A tryptophan sits among the leucines, alanines and polar side chains of a largely helical site on this target, a lysozyme inhibitor LprI family protein from an unclassified Gilvimarinus. The sequence may represent one domain of it.

Target: MKPLLTLCVLLSATAPCLADCYDNAITQTELNRCACSQADDAQQQLHQVLASLHRLYADDEAFLQALTQAQSQWAASLEADLALKYPLAEKQAVYGSAYPLCLNSYRTELINARIAFLQQWLEGVEEGDVCSGSLMPAPAD

Starting binder, a 64-residue minibinder: LEELRRIVDAGSGESPVLNHVGKNIYELIEKIDREGSLDPAEQMLLDDLAYIFLEILEEIKARQ

The predicted pose of the binder on its target:
Amino acid sequence: MKPLLTLCVLLSATAPCLADCYDNAITQTELNRCACSQADDAQQQLHQVLASLHRLYADDEAFLQALTQAQSQWAASLEADLALKYPLAEKQAVYGSAYPLCLNSYRTELINARIAFLQQWLEGVEEGDVCSGSLMPAPAD
Amino acid sequence: LEELRRIVDAGSGESPVLNHVGKNIYELIEKIDREGSLDPAEQMLLDDLAYIFLEILEEIKARQ
Repeated sequence: MKPLLTLCVLLSATAPCLADCYDNAITQTELNRCACSQADDAQQQLHQVLASLHRLYADDEAFLQALTQAQSQWAASLEADLALKYPLAEKQAVYGSAYPLCLNSYRTELINARIAFLQQWLEGVEEGDVCSGSLMPAPAD
Repeated sequence: LEELRRIVDAGSGESPVLNHVGKNIYELIEKIDREGSLDPAEQMLLDDLAYIFLEILEEIKARQ
């Protein structure tokens, strides 16, 4: 009975191709799908950060209102920045078959930058920072 | 759309944070009713708010 559980763990550890989409992608269609999945994963991480902020600031209506407004404007900025990099119509005809890969890689980069920005409110700041605003003191070790 | 409205209705009044998130969801739903669709940025905001609402609602229900 115990040897079967050990084999399942070893099989999980020895199947890295299931965890890395790009290592198994050969065609442009497969690469495009990997980038789409990567962007979806980044958005899922952003969702989790936003949910954590709503839990941490659950009783702070002013902060939550400001957060929702900030995220609304950021979402508009994200779409504008994608359009800034890829402004021409007929995307595939102009930018080629790799356009979905390129677009979703850039989307992922922008989402990851926003995640890092928002994580400051989860991490907090040193006590005595007179510029802290709504940032909380960092938890003690 | 109708499923999201029903979920938000069921969670209304459970906590201040759910009331805040629910209000913003209702505003976007009303925009869809008025204009027929959301632009990509508004759709992303709706998806984010729906996720947050469900996560927090499930946490509250699990503690009851």

The binder meets the site with its second and third helices. Every structure and every shift in binding described here comes from computation, not from experiment. Each mutant is built on, and compared with, the best binder so far, called the template.

## Mutant 1

What does M44I+I56Y do to the starting binder?

Prediction: Computed binding goes down sharply. The binder's Met44 lies against target Gln43, Trp74 and Leu78, whereas isoleucine meets Ala75 and Glu79 instead. Binder Tyr56 rests on target Arg55, which Ile56 only grazes, and binder Val17 loses target Leu64. A shorter, branched side chain may fail to reach the tryptophan, but either mutation could be responsible.

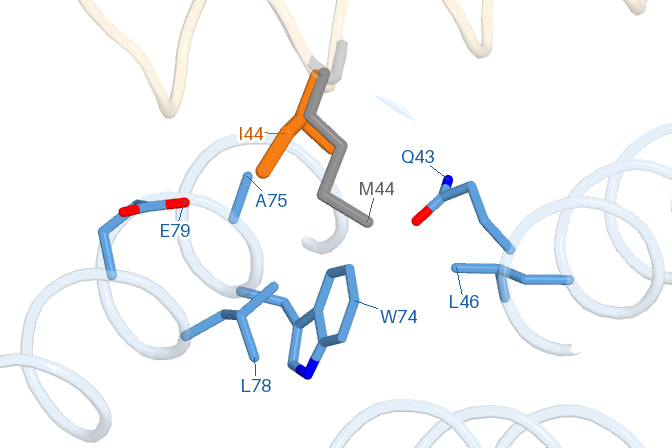
M44I near target Gln43, Trp74 and Leu78, with the old side chain gray, the new one orange and target residues blue. These views use one predicted model apiece and draw its polar contacts as dashes; only those that persist from model to model count as bonds in the text.

## Mutant 2

How does A41V, in the third helix, compare?

Prediction: It is expected to be a much weaker binder. Valine keeps alanine's contacts with target Ala75 and Ala76 and adds Glu79, but the binder's Asn24, Pro40 and Met44 lose target Thr68, Glu79 and Gln43, respectively. The extra bulk probably pushes closely spaced helices apart.

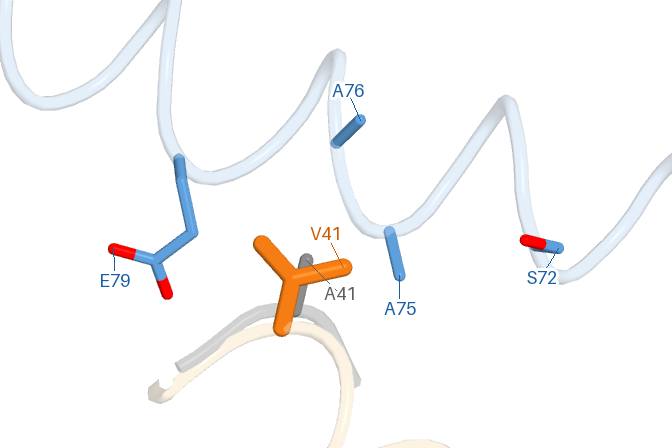
A41V beside target Ala75, Ala76 and Glu79.

## Mutant 3

What happens with L45Y?

Prediction: Predicted affinity decreases greatly. The binder's Leu45 sits against target Ser72, while the tyrosine mutant has no reliable modelled placement. A rigid ring may not fit here, though there are no dependable contacts to confirm that.

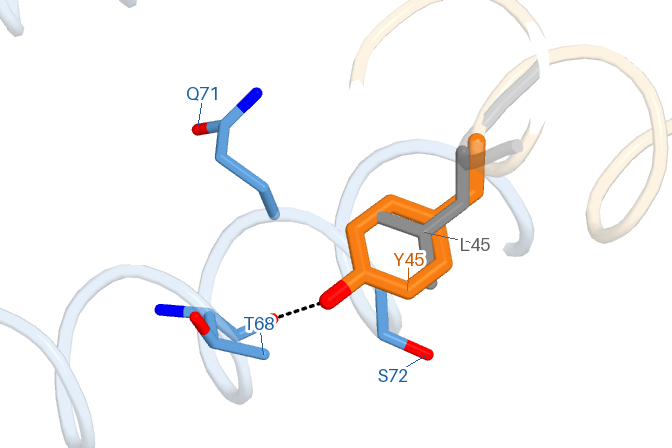
L45Y with target Thr68, Gln71 and Ser72.

## Mutant 4

Does P40F make a difference?

Prediction: Computed binding barely moves, and the template stays. Phenylalanine keeps proline's contact with target Glu79 and reaches Leu78. Binder Met44 trades target Gln43 for Ala75, while binder Asn24 and Leu45 lose target Thr68 and Ser72. Gains and losses may cancel.

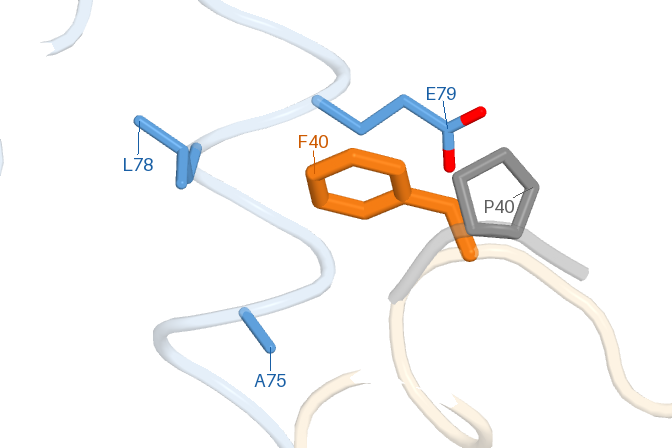
P40F next to target Leu78 and Glu79.

## Mutant 5

How does L45M+E59D fare?

Prediction: The pair is computed to be favorable and becomes the template. Binder Met45 touches target Gln71 as well as Ser72, and binder Asp59 preserves the salt bridge to target Arg55. Elsewhere, the binder's Glu55 gains target Ala51, its Asn24 slips from target Thr68, and its Tyr51 loses a hydrogen bond to target Gln44. Flexible methionine may follow this surface better than leucine, but the credit cannot be divided.

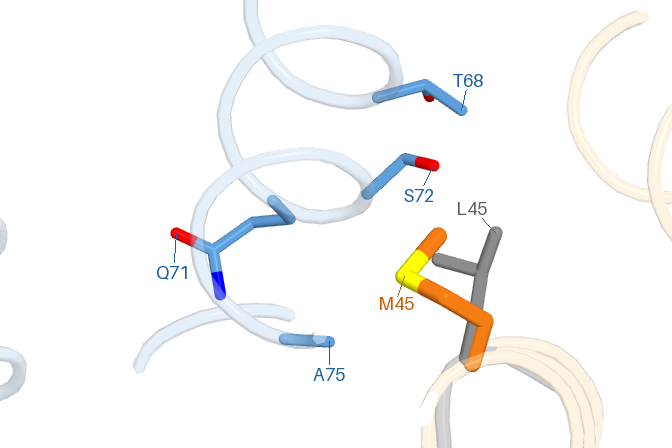
L45M alongside target Gln71 and Ser72.

## Mutant 6

What follows from N24H+E55L?

Prediction: This is a far poorer predicted binder. Where binder Asn24 hardly reaches target Thr68, histidine leans on it and hydrogen-bonds to Gln65. Binder Leu55 keeps target Ala51 and adds His47 and Gln48, but gives up glutamate's salt bridge to Arg55. The binder's Asp48, Tyr51 and Ile52 lose target Leu50, Gln48 and Ala51, respectively, suggesting a disturbed fit that cannot be pinned on either mutation.

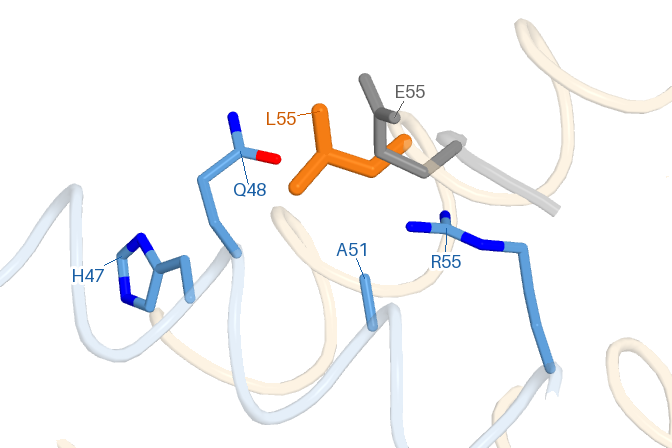
E55L among target His47, Gln48, Ala51 and Arg55.

## Mutant 7

What is the effect of A41Y+I56H?

Prediction: Computed binding falls steeply. In the template, binder Ala41 faces target Ala75 and Ala76, and binder Ile56 touches target His54 and Arg55. The mutant's arrangement is too uncertain to read. Crowding at binder position 41 would agree with A41V, although the histidine may contribute.

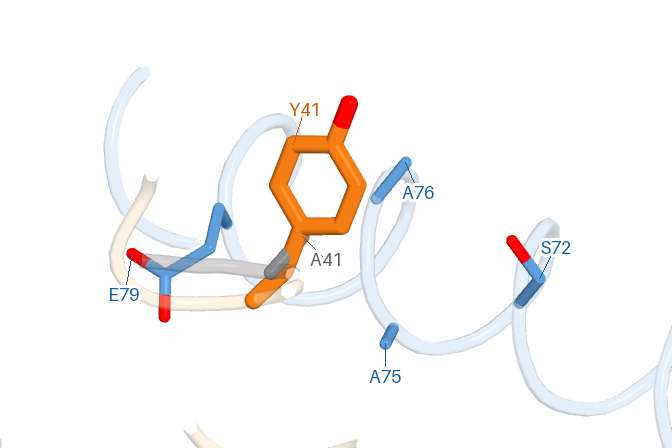
A41Y with target Ala75 and Ala76.

## Mutant 8

And N24R, in the second helix?

Prediction: It is expected to be a weaker binder. Arginine lies against target Thr68, which asparagine only brushes, and binder Tyr51 regains its hydrogen bond to target Gln44. These added contacts do not explain the decline.

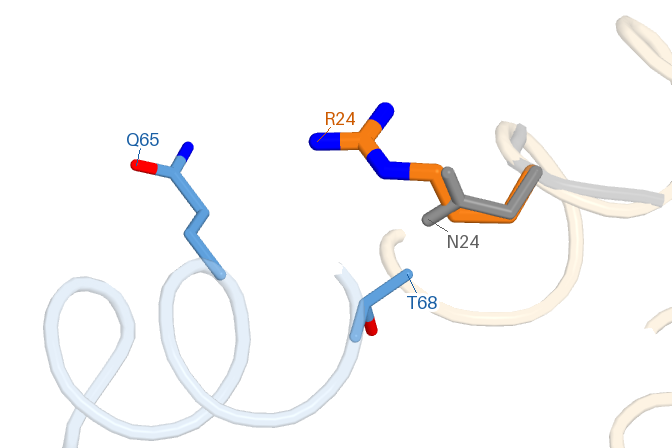
N24R near target Gln65 and Thr68.

## Mutant 9

Where does E55T leave the binder?

Prediction: Predicted affinity is essentially unchanged, so the template stands. Threonine still touches target Ala51 but forms no salt bridge with Arg55, and binder Ile52 loses target Ala51. The bridge seems dispensable, perhaps because binder Asp59 pairs with the same arginine. Its loss alone is therefore unlikely to explain N24H+E55L.

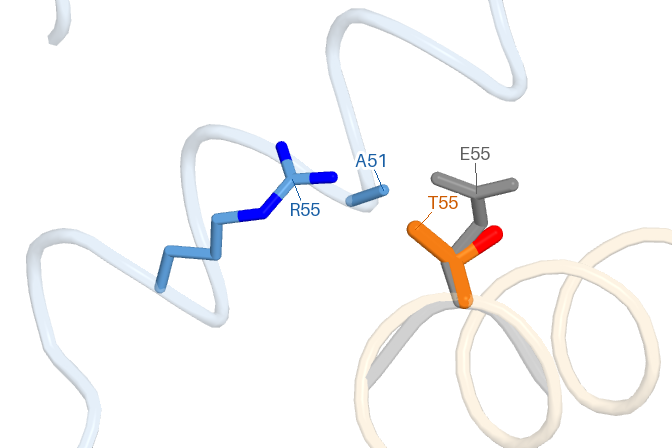
E55T beside target Ala51 and Arg55.

## Mutant 10

What comes of V17I+A41V?

Prediction: The combination is computed to be strongly unfavorable. The template's Val17 nestles against target His54, Ala58 and Leu64, and its Ala41 against target Ala75 and Ala76, but the mutant cannot be placed with confidence. A41V was already costly alone, so little can be concluded about V17I.

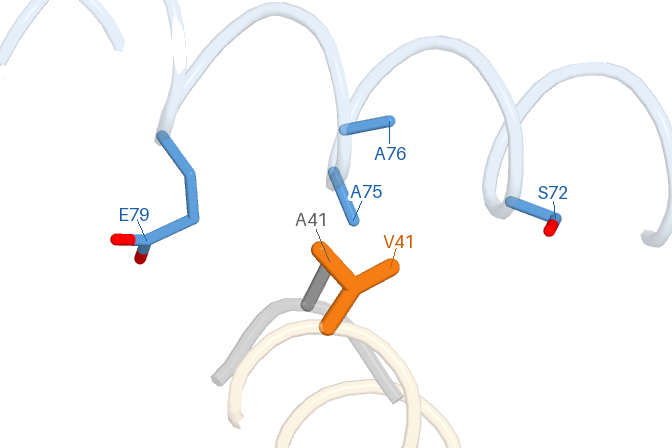
A41V with target Ser72, Ala75, Ala76 and Glu79.

## Mutant 11

How do the leucines of M44L+M45L perform?

Prediction: Predicted affinity decreases. Binder Leu44 keeps target Trp74 and gains Ala75, but lacks methionine's contacts with Gln43 and Leu78. Binder Leu45 keeps target Ser72 and loses Gln71, while binder Asn24 returns to target Thr68. Methionine's longer reach plausibly matters at one or both positions.

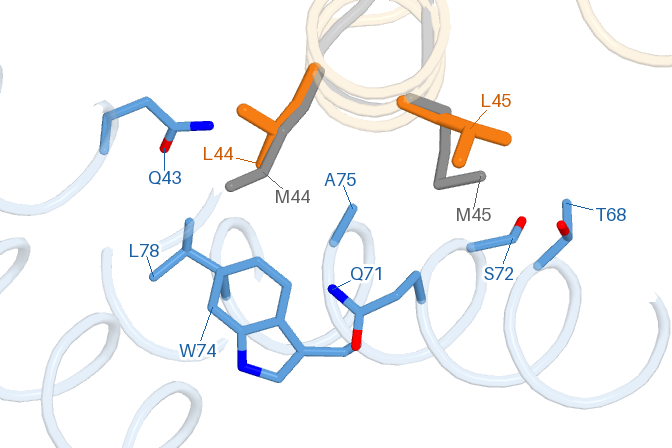
M44L+M45L near target Gln43, Gln71, Ser72, Trp74 and Leu78, with the old binder laid onto the new pose.

## Mutant 12

What does Y51R change?

Prediction: Computed binding goes down a long way. The binder's Tyr51 spreads across target His47, Gln48 and Ala51, whereas arginine retains only His47. A flat ring probably covers this stretch of helix better than a flexible, charged chain.

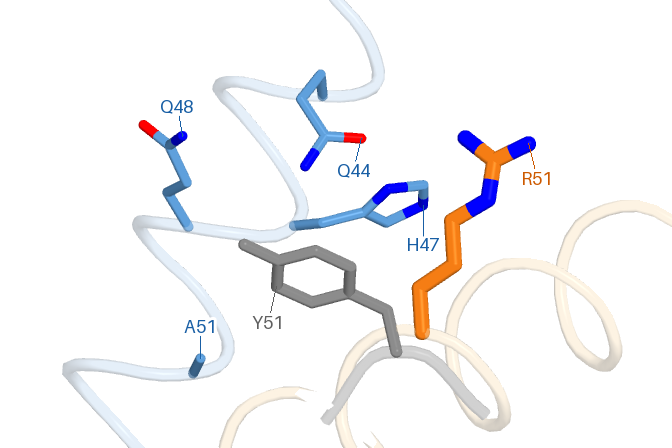
Y51R facing target His47, Gln48 and Ala51.

## Mutant 13

How does the interface respond to I52K?

Prediction: The mutant is a much poorer predicted binder, and its position on the target is uncertain. The template's Ile52 sits against target Leu50, Ala51 and His54. Lysine would bring a charge into this largely nonpolar patch, probably at a high cost in lost hydration.

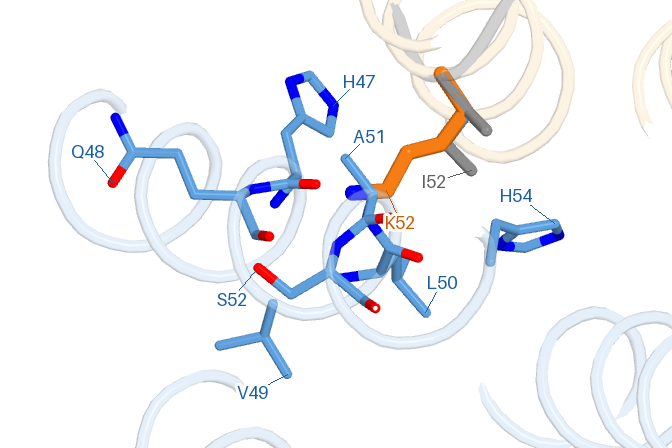
I52K near target Leu50, Ala51 and His54, with the mutant laid onto the earlier design's pose.

## Mutant 14

What about I52V at the same position?

Prediction: It is expected to be a stronger binder and takes over as the template. Valine touches target Leu50, Ala51 and His54 just as isoleucine does. It keeps the branched, nonpolar character with one carbon fewer, but the unchanged contacts do not account for the gain.

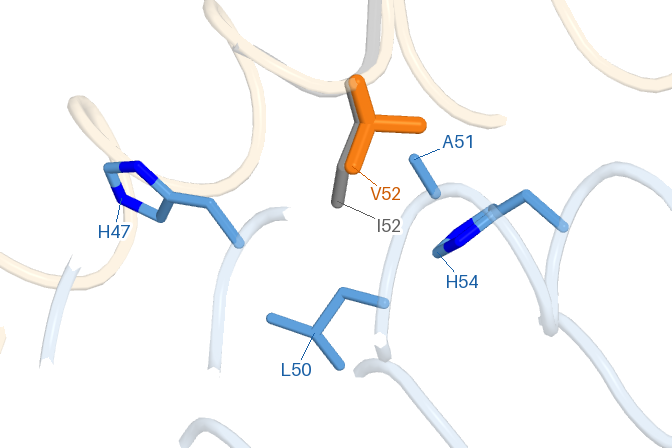
I52V against target Leu50, Ala51 and His54.

## Mutant 15

What results from M45Y+E55Y?

Prediction: Predicted affinity drops sharply, and no trustworthy bound arrangement emerges. In the template, binder Met45 meets target Gln71 and Ser72, and binder Glu55 meets target Ala51 and Arg55. The earlier L45Y makes tyrosine at binder position 45 a suspect, without clearing E55Y.

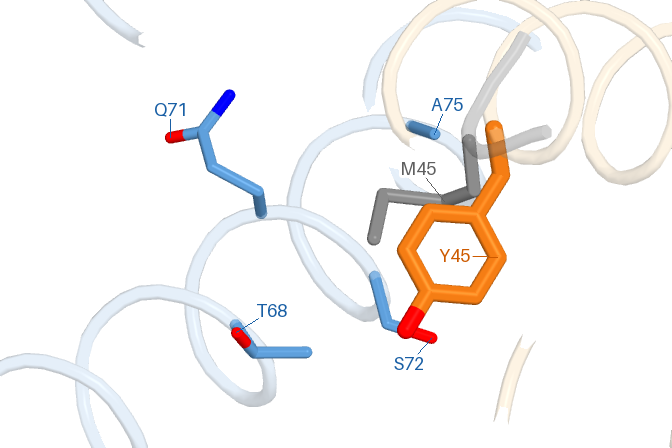
M45Y with target Gln71 and Ser72.

## Mutant 16

How does A41F turn out?

Prediction: It is computed to be highly unfavorable. Phenylalanine touches target Ala75 and Ala76, as alanine does, so the contacts alone offer no explanation. Together with the valine and tyrosine mutants, however, it suggests that this spot has room only for a small side chain.

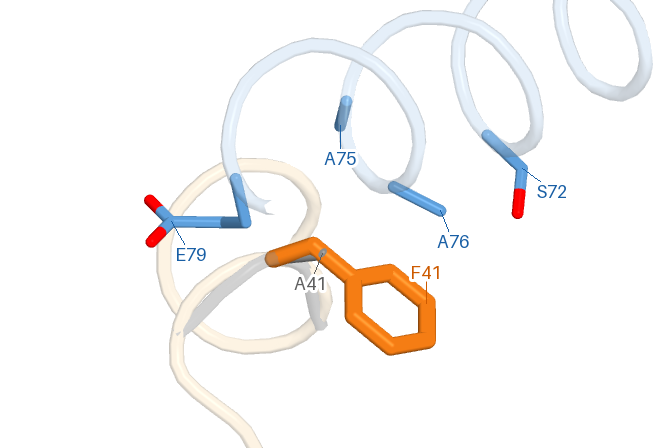
A41F opposite target Ala75 and Ala76.

## Mutant 17

What does the extra methylene of D48E do?

Prediction: Predicted affinity increases, and this mutant is the new template. Binder Asp48 hydrogen-bonds to target Gln43 and His47. Glutamate gives up those bonds, stays against His47 and Leu50, and reaches Gln71, which it both touches and hydrogen-bonds to. The binder's Met44 and Met45 also gain target Ala75. The longer acid may span the target's neighbouring helices more comfortably.

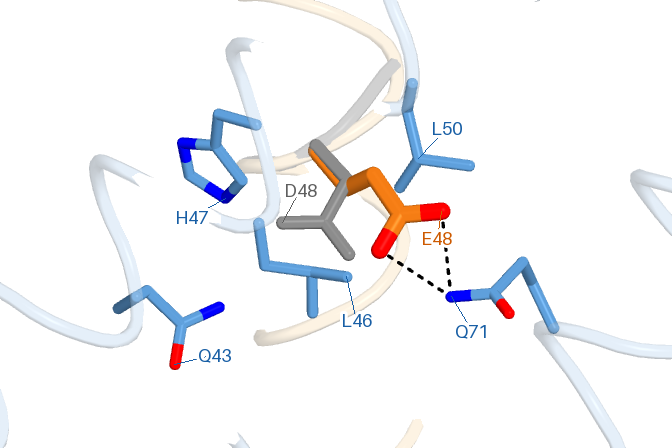
D48E among target Gln43, His47, Leu50 and Gln71.

## Mutant 18

How does N24V+L49Y compare with this template?

Prediction: Computed binding holds about level, and neither mutation is kept. Binder Val24 touches target Thr68, as asparagine does. Binder Leu49 has no consistent partner, but tyrosine there meets target His54 and Thr68, hydrogen-bonding to the latter. Meanwhile, binder Met45 loses target Ala75 and binder Glu48 fits less closely against target Gln71, which may offset the additions.

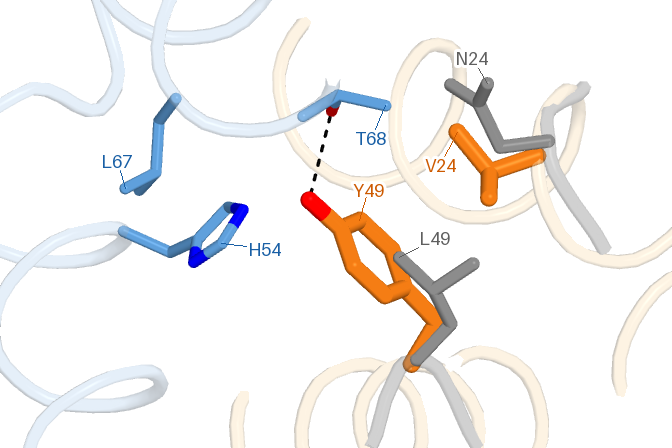
N24V+L49Y near target His54 and Thr68.

## Mutant 19

What happens when V52I restores the isoleucine?

Prediction: It is expected to bind about as well as the template, which keeps its valine. Isoleucine retains target Leu50 and His54 but not Ala51, and binder Met44 loses target Gln43. Valine's earlier advantage does not reappear with Glu48 in the binder, so it may depend on the surroundings.

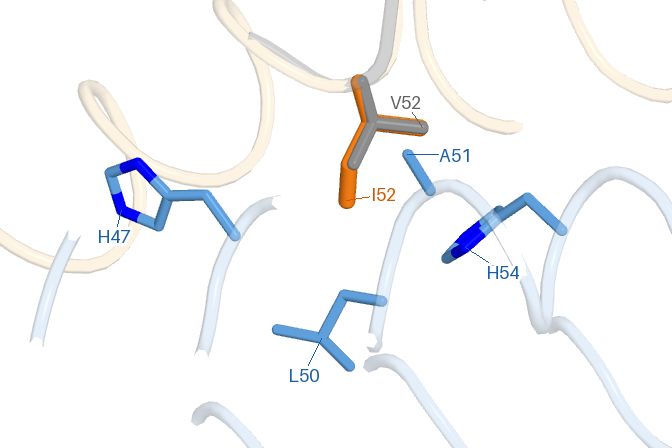
V52I beside target Leu50, Ala51 and His54.

## What the target wants

The best design is mutant 17, which carries L45M+D48E+I52V+E59D. It is a far better predicted binder than the start, and its interface is modelled with confidence.

Final binder: LEELRRIVDAGSGESPVLNHVGKNIYELIEKIDREGSLDPAEQMMLDELAYVFLEILEDIKARQ

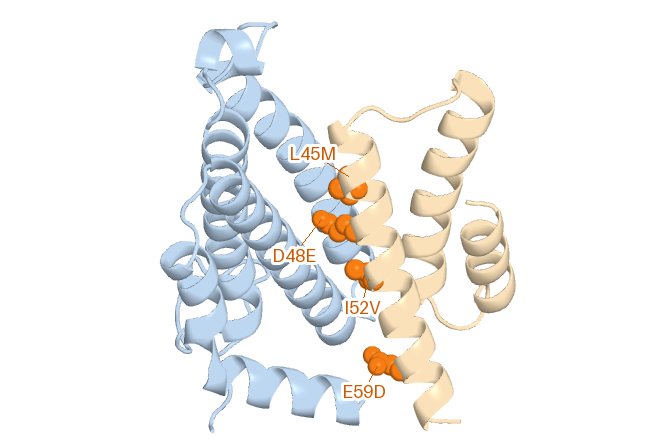
The whole final complex, with the target pale blue, the binder pale orange and side chains that differ from the start as orange spheres.

The predictions favor an interface carried mainly by the binder's third helix. They favor small Ala41 opposite target Ala75 and Ala76, and flexible Met44 and Met45 reaching target Trp74, Leu78, Gln71 and Ser72, although the methionines' benefit is inferred from paired mutations. Further along the binder, they favor Glu48 long enough to hydrogen-bond to target Gln71, aromatic Tyr51 over target His47 and Gln48, and nonpolar valine or isoleucine at position 52 against target Leu50 and His54.

Binder Asp59 supplies an acid for target Arg55, while binder Glu55 can give way to threonine. In the second helix, Val17 contacts target His54, Ala58 and Leu64, and His20 hydrogen-bonds to target Thr68 and the Leu64 backbone, but neither is tested alone.

The predictions argue against added bulk at binder position 41, tyrosine at 45, arginine at 24 or 51, and lysine at 52. They favor side chains that fit the existing surface, since extra contacts often bring no computed gain when others are lost nearby.